The binder, a nanobody, covers a mixed surface on a Knr4/Smi1-like domain-containing protein from Cyanophyceae: an acidic patch formed by strands and their connecting loop, an arginine on a helix, and loops bearing aromatic, polar and aliphatic side chains. All structures and effects on binding described here are computed predictions, plausible guesses rather than measurements.

Target sequence: MTDLTDALDRILAWIQNHKPEYISRFLPGLSLDELQTKLKRFPHHLSQELYTLYQWHNGIRNDNWECGIFISHVFLDIDYALKRATEGYINHPSQIHSRERQYLPTYLFPFCGFEGEHFVVEGMDCEAESSPVYFMDQLGGVHLAFTSLTTMMLALAECYETGLYEISEEGLIEITDEEAFGAVRLAYNPGTVPRLYDEGC

Starting binder: QVQLVESGGGLVQPGGSLRLSCAASGFTFSSYLMNWYRQVPGQGLEWVTSIDRRSYTIYADSVKGRFTVSRDNPKSTVSLQMNSLKPEDTGVYYCMAKRDGIEITEHWGQGTQVTVSS

The two are predicted to dock like this:
Amino acid sequence: MTDLTDALDRILAWIQNHKPEYISRFLPGLSLDELQTKLKRFPHHLSQELYTLYQWHNGIRNDNWECGIFISHVFLDIDYALKRATEGYINHPSQIHSRERQYLPTYLFPFCGFEGEHFVVEGMDCEAESSPVYFMDQLGGVHLAFTSLTTMMLALAECYETGLYEISEEGLIEITDEEAFGAVRLAYNPGTVPRLYDEGC
Amino acid sequence: QVQLVESGGGLVQPGGSLRLSCAASGFTFSSYLMNWYRQVPGQGLEWVTSIDRRSYTIYADSVKGRFTVSRDNPKSTVSLQMNSLKPEDTGVYYCMAKRDGIEITEHWGQGTQVTVSS
Repeated sequence: MTDLTDALDRILAWIQNHKPEYISRFLPGLSLDELQTKLKRFPHHLSQELYTLYQWHNGIRNDNWECGIFISHVFLDIDYALKRATEGYINHPSQIHSRERQYLPTYLFPFCGFEGEHFVVEGMDCEAESSPVYFMDQLGGVHLAFTSLTTMMLALAECYETGLYEISEEGLIEITDEEAFGAVRLAYNPGTVPRLYDEGC
Repeated sequence: QVQLVESGGGLVQPGGSLRLSCAASGFTFSSYLMNWYRQVPGQGLEWVTSIDRRSYTIYADSVKGRFTVSRDNPKSTVSLQMNSLKPEDTGVYYCMAKRDGIEITEHWGQGTQVTVSS
């Protein structure tokens, strides 16, 4: 049991209590062998944290962008995430904002998304326990959002448990207090860029 | 039923200004990345500027500092203020809406002519 798995289970427990209909949308976690096989398509190493995430669950059934649980973003199953990384605009230089993309020196893996915004991790040259989490906006800008997956999920778990999320009138999980959320995020992830939460843009 | 309609084009002298508008209907405008492209006769389309759903903007180098893109999500419109116009800005200006949902969706307008000539 890791701090990452503990944080993820705390988030899942909140969802079970407040939005139980989301539980049936979680896909089963993958075995290490399944993950290693699928990730051969990704030309770089990914962190042990990312393997732990997908062994915990393989994303959420992606029907309509309405089941956002990480910030407001849908947890992508590994096949869809790989498709976005290899066939989509995230790593492709010919996107409509190709000038900005030509200055991205790394190969990115998106583990959650919403409306062309993604949280991504960087492909690496060697194995690592953890890696930073970046926010990628619709224009292809990449910003350091969380120090690691573990510190991201610890921050989110605290936000869920202290009432910074609620169910909107439309039935969506939404942040209730952006300032309080930003303070929790920064406490777990010092030195990260706050603008992705409307804190400086 | 989906529609993008550009307006505001015309003839203007070098150094002048124009404001283009693009009115959208038939889709959820606030989820879309909005773009302006232009076509110079005998050349391909040139990307001019984009504005994302959070109103962050990016510009082609050739127009940076002279053009300003803005959006009004309640009115489903995007605007392009063009100042200090040059003859090389002449072309047909197109509005394009892109949504990166479950699948990528693109909608194009029919364009509006901008002519910069003395």

At the start, the binder's CDR2 loop meets target F114, E117, Q138 and L139, while CDR3 reaches target W65, R84, Y89, E115 and G116. Each mutant is made from the best design so far, the incumbent, and compared with it. Substitutions carry forward only when a mutant becomes the incumbent.

## Mutant 1

Problem: Binder D52, in CDR2, rests against target Q138 and L139, near the like charge of D137. Does D52Q favour or disfavour binding?

Solution: It strongly disfavours predicted binding, and the binder cannot be placed reliably. Removing an apparent repulsion does not help, perhaps because glutamine is too long for this site.

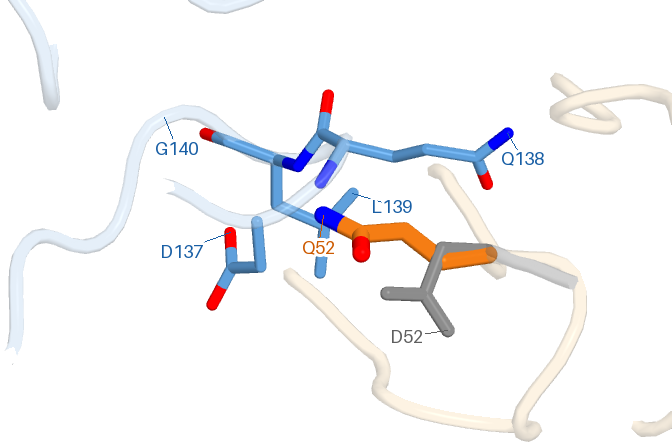
D52Q overlaid on the incumbent's pose, with the old side chain gray, the new one orange, and target D137, Q138 and L139 blue. Each close-up shows one of several predicted models, with close polar atoms joined by dashes; the text follows the consensus of the predictions, so the two can differ.

## Mutant 2

Problem: In CDR2, S50 grazes target L139, and R54 forms a salt bridge with target E117. What would you anticipate from S50K+R54Y?

Solution: A steep decline in predicted binding, with no dependable model of the complex. Lysine may put an unpaired charge beside leucine, and tyrosine cannot keep the salt bridge, but their effects cannot be separated.

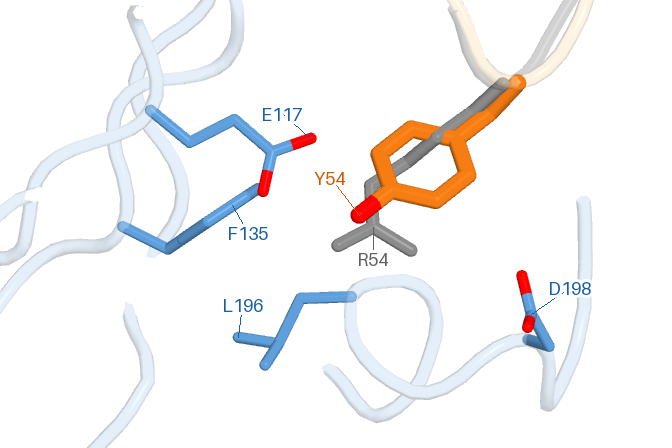
R54Y overlaid on the incumbent's pose, near target E117, F135 and D198.

## Mutant 3

Problem: Binder D52 touches target Q138 and L139. Its neighbour R53 lies against target F114 and Q138 and pairs with E117. What is the likely effect of D52E+R53Y?

Solution: A large predicted loss, leaving the binding geometry uncertain. A longer acid and a missing positive charge could both be unwelcome on this acidic patch.

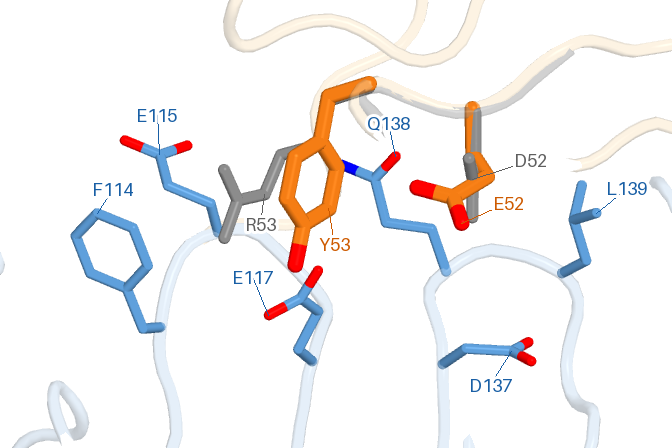
D52E+R53Y overlaid on the incumbent's pose, near target F114, E117, D137 and Q138.

## Mutant 4

Problem: Binder S50 makes only glancing contact with target L139. Would S50F hurt the binder's grip?

Solution: Yes, it is predicted to weaken binding, and no reliable pose emerges. Phenylalanine suits leucine chemically, but there may be too little room for a ring.

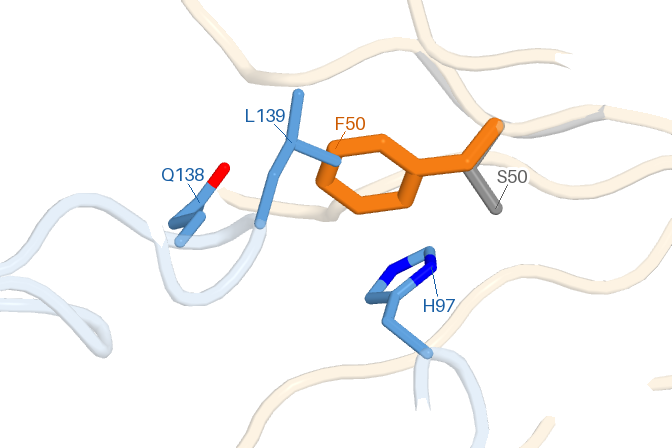
S50F overlaid on the incumbent's pose, near target H97, Q138 and L139.

## Mutant 5

Problem: In CDR3, D100 forms a salt bridge with target R84, a hydrogen bond to Y89 and a backbone hydrogen bond with G116. Would swapping the incumbent for D100S improve binding?

Solution: No, the prediction is a major setback, with no trustworthy placement. Serine is shorter and uncharged, so losing the carboxylate's interactions with target R84 and Y89 is the likely cause.

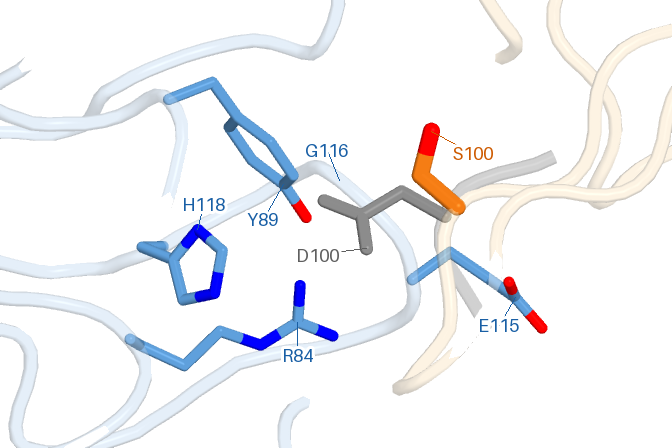
D100S with target R84, Y89, E115 and G116.

## Mutant 6

Problem: Binder D52 sits against target Q138 and L139, while G101 in CDR3 makes backbone hydrogen bonds to target W65 and R84. Is D52E+G101F a good or bad idea for binding?

Solution: A bad idea by prediction: binding drops sharply and the pose becomes uncertain. D52E has now appeared in two losing mutants, though replacing flexible glycine with a bulky ring could also disturb CDR3.

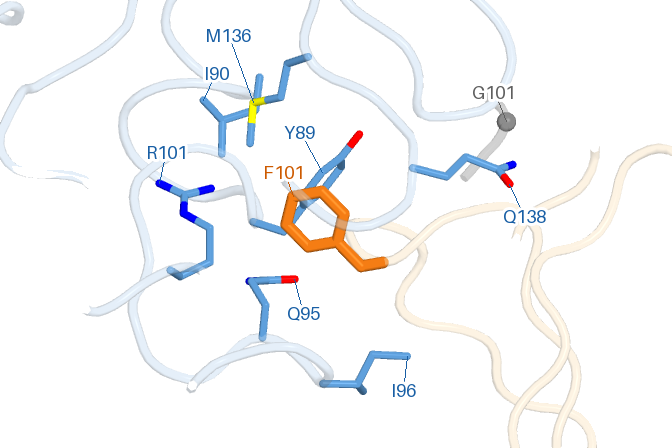
G101F overlaid on the incumbent's pose, with target Y89, I90 and I96.

## Mutant 7

Problem: In CDR1, S31 brushes target E115 and Q138, and L33 brushes target Q138 and L139. Comment on whether S31R+L33N favours binding.

Solution: It heavily disfavours modelled binding, and no convincing complex forms. These light contacts explain little. Arginine may crowd the interface, or asparagine may remove useful hydrophobic support.

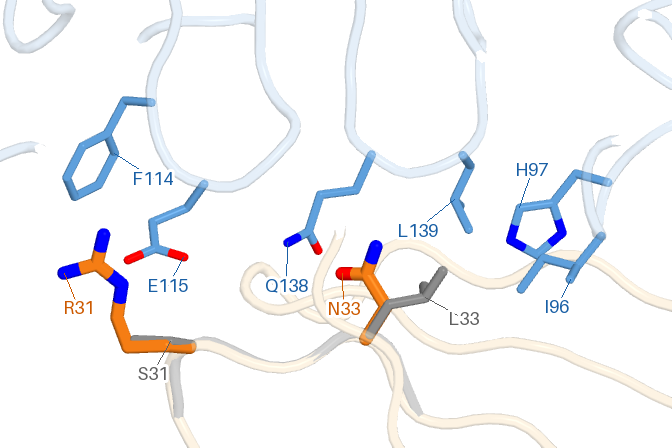
S31R+L33N overlaid on the incumbent's pose, near target E115, Q138 and L139.

## Mutant 8

Problem: Binder R53 contacts target F114 and Q138 and pairs with E117. Binder G101 makes backbone hydrogen bonds to target W65 and R84. If you tried R53K+G101D, what would you expect?

Solution: An improvement in predicted binding, and this mutant becomes the incumbent. K53 forms salt bridges with both target E115 and E117 and keeps a backbone hydrogen bond to Q138. D101 leans on target W65 and makes a backbone hydrogen bond to Y80. Some contacts vanish, including the salt bridge from binder R99 to target E115. Lysine's reach to both acids may explain the gain, but neither substitution is tested alone.

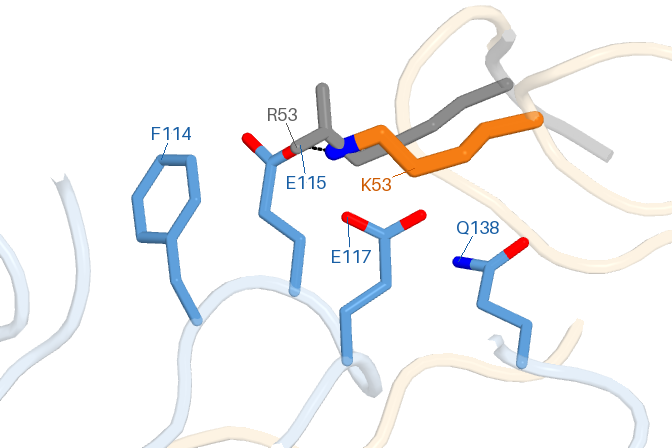
R53K with target F114, E115, E117 and Q138.

## Mutant 9

Problem: In CDR2, S50 skims target L139, and Y56 lightly touches target R101, L139 and R195. What is the likely effect of S50Y+Y56R?

Solution: A large loss in computed binding, without a settled pose. Every larger residue tried at position 50 has accompanied a decline, which suggests crowding. The new arginine may also be repelled by the target's arginines.

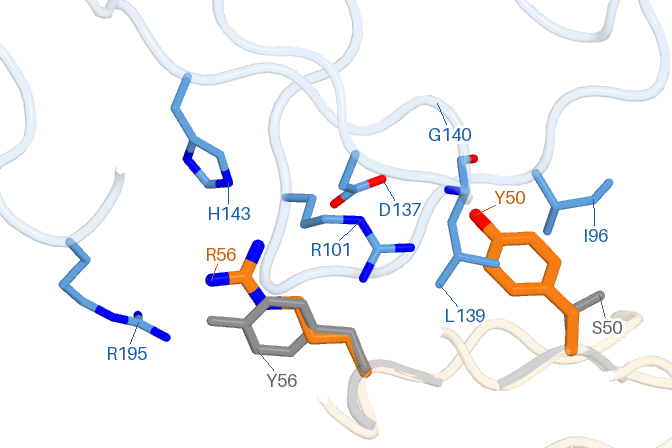
S50Y+Y56R overlaid on the incumbent's pose, near target R101, L139 and R195.

## Mutant 10

Problem: Binder S31 now rests on target E115 and makes a backbone hydrogen bond to Q138. Would S31V loosen the binder's hold?

Solution: Yes, binding is expected to weaken. V31 keeps the backbone bond but loses contact with target E115, and binder K53 loses its salt bridge to that residue. Binder R99 regains its own, and D100 gains contacts with target Y89 and G116, without making up the difference. A small polar side chain probably suits this acidic neighbourhood better than a branched hydrophobic one.

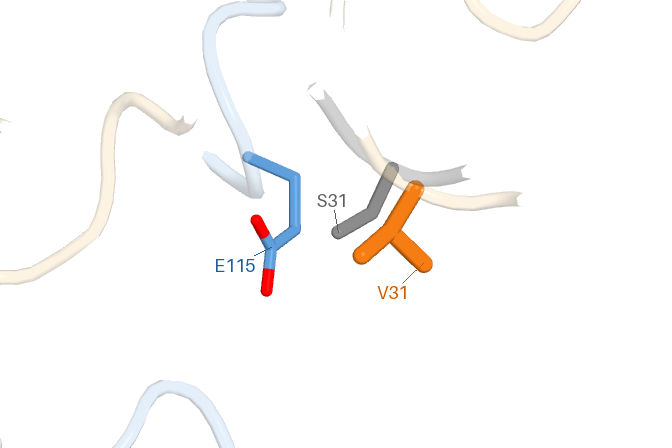
S31V beside target E115.

## Mutant 11

Problem: In CDR3, D101 touches target W65, I102 touches target D63 and W65, and both make backbone hydrogen bonds to target Y80. Would D101G+I102P improve on the incumbent?

Solution: No, it is predicted to be a lateral move, and the incumbent stays. G101 keeps the bond to target Y80, while P102 keeps only the W65 contact. This stretch seems tolerant, and the result hints that K53 matters more than D101 in the earlier gain, though proline could be compensating.

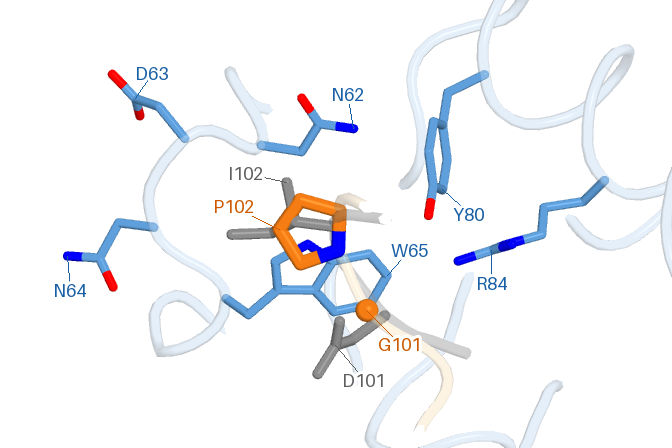
D101G+I102P with target D63, W65 and Y80.

## Mutant 12

Problem: Binder D52 contacts target Q138 and L139, close to acidic E117 and D137. Binder K53 pairs with target E115 and E117. D52Q+K53T: good idea or bad?

Solution: Bad, as predicted affinity falls steeply and the binder finds no clear position. D52Q is already damaging alone in the starting design, and threonine presumably adds to the cost by giving up the salt bridges.

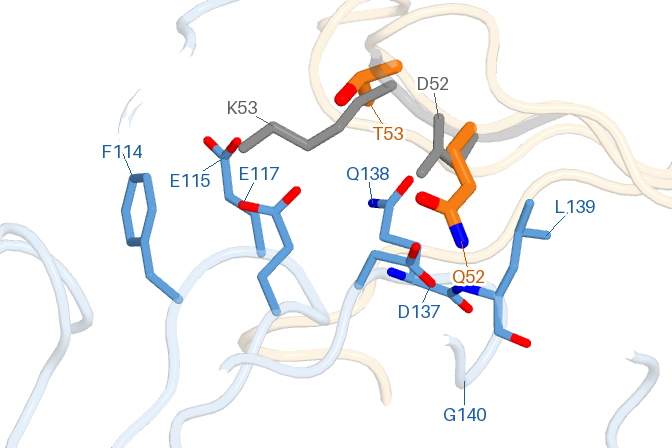
D52Q+K53T overlaid on the incumbent's pose, near target E115, E117, D137 and Q138.

## Mutant 13

Problem: In CDR2, T57 just reaches target L139. In CDR3, D100 pairs with target R84 and bonds to the backbone of G116. Does T57I+D100R favour or disfavour binding?

Solution: It greatly disfavours predicted binding, and the new contacts cannot be read reliably. Reversing the charge opposite target R84 is the likelier cause, given D100S, while the effect of T57I remains unknown.

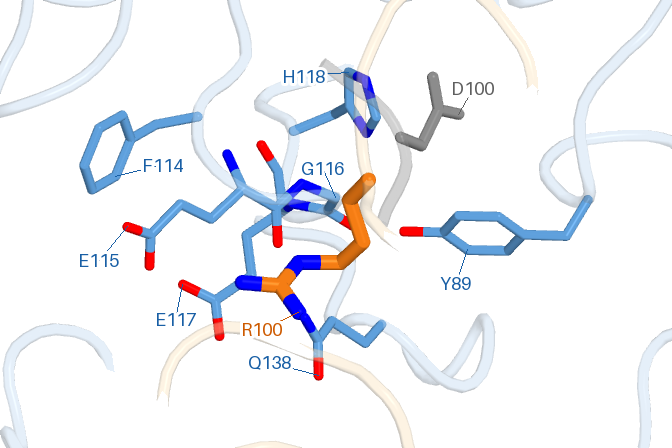
D100R overlaid on the incumbent's pose, near target Y89, E115 and G116.

## Mutant 14

Problem: Binder Y32, in CDR1, has only marginal contact with target Q138. What outcome would you anticipate from Y32R?

Solution: Predicted binding improves, making this the new incumbent. R32 forms a salt bridge with target E115, while binder K53 gives up its bridge there and binder S31 and R99 stop resting on that glutamate. Binder Y56 also gains contacts with target E199 and G200. This single substitution earns the credit, probably because it turns a barely used position into a charge partner.

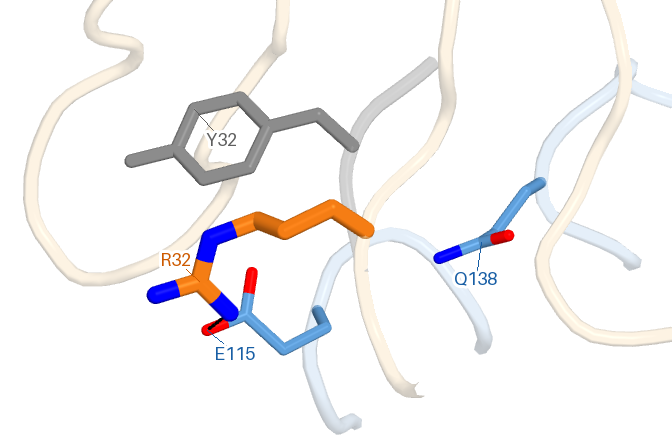
Y32R with target E115 and Q138.

## Mutant 15

Problem: Binder D52 still lies against target Q138 and L139, and K53 pairs with target E117 and contacts Q138. What is D52Y+K53H likely to do?

Solution: It causes a large predicted loss, with no credible pose. Tyrosine may overfill position 52, and histidine, shorter than lysine and mostly neutral, is probably a poor partner for target E117.

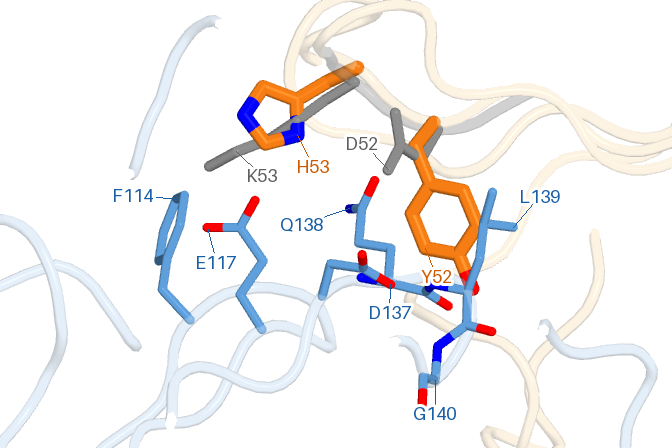
D52Y+K53H overlaid on the incumbent's pose, near target E117, Q138 and L139.

## Mutant 16

Problem: Binder R32 pairs with target E115. Binder D100 pairs with target R84, hydrogen bonds to Y89 and makes backbone bonds with E115 and G116. Would R32K+D100E hurt the binder's grip?

Solution: No, it is predicted to strengthen it, and both substitutions join the incumbent. K32 keeps the salt bridge and now also packs against target E115. E100 retains the contacts of D100 except the backbone bond with target G116. Preserving both charges while changing their reach may refine the fit, though the contacts change too little to say which substitution helps.

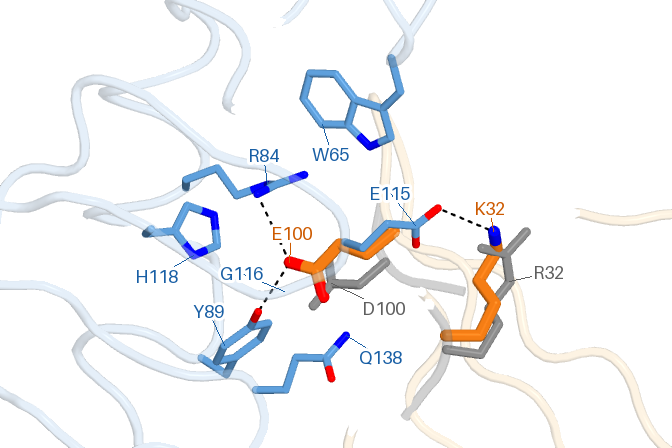
R32K+D100E with target R84, Y89, E115 and G116.

## Mutant 17

Problem: Binder R54 now lies against target Y197 and D198. Binder D101 touches target W65 and makes backbone hydrogen bonds to W65, Y80 and R84. Is R54H+D101L a good or bad idea?

Solution: A good idea: computed affinity rises, and this mutant becomes the incumbent. H54 stays against target Y197 and adds a backbone hydrogen bond with G200. L101 meets target E66 and keeps the backbone bond to R84. Binder L33 and Y56 both settle onto target L139. Removing an acid near target E66 may help, as may a more compact residue at 54, but neither is isolated.

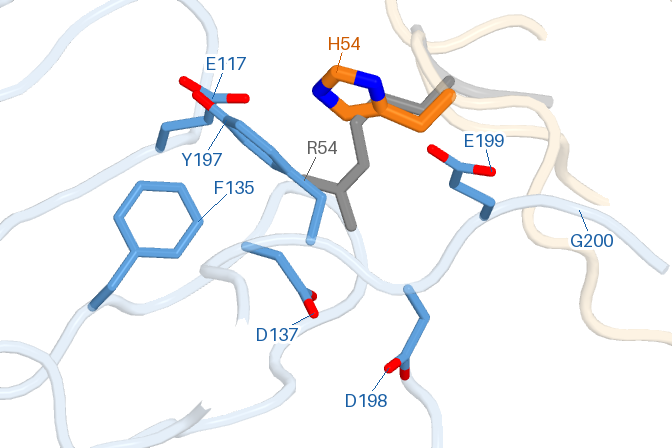
R54H with target Y197, D198 and G200.

## What the target wants

The best design is mutant 17, carrying Y32K+R53K+R54H+D100E+G101L relative to the start. It is predicted to bind far better than the starting binder, with a confidently modelled interface.

Final binder: QVQLVESGGGLVQPGGSLRLSCAASGFTFSSKLMNWYRQVPGQGLEWVTSIDKHSYTIYADSVKGRFTVSRDNPKSTVSLQMNSLKPEDTGVYYCMAKRELIEITEHWGQGTQVTVSS

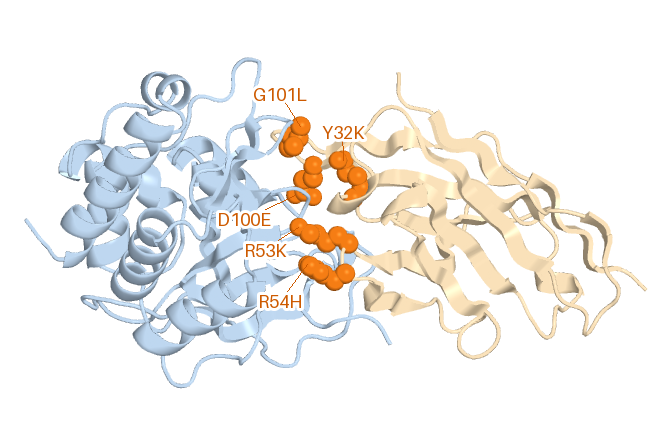
The final complex, with the target pale blue, the binder pale orange and side chains that differ from the start as orange spheres.

The predictions favour complementary charges: positive side chains at binder positions 32 and 53, both lysine in the best design, facing target E115 and E117. They also favour an acid at binder position 100. Both aspartate and glutamate can hydrogen bond to target Y89 and pair with R84, although that salt bridge is absent from the final model.

Around target Q138 and L139, they favour keeping binder S31, S50 and D52 small and polar, with L33, Y56 and I58 supplying hydrophobic contact and framework W47 resting on target H97. Binder positions 54, 101 and 102 appear more adaptable, with histidine, leucine and isoleucine in the best design.

The changes to avoid, on these predictions, are added bulk at 50, valine at 31, and loss of the charge at 53 or 100. Every mutant replacing D52 also fares far worse despite the nearby target acids, so an apparent repulsion is not enough reason to change a residue that seems to fit.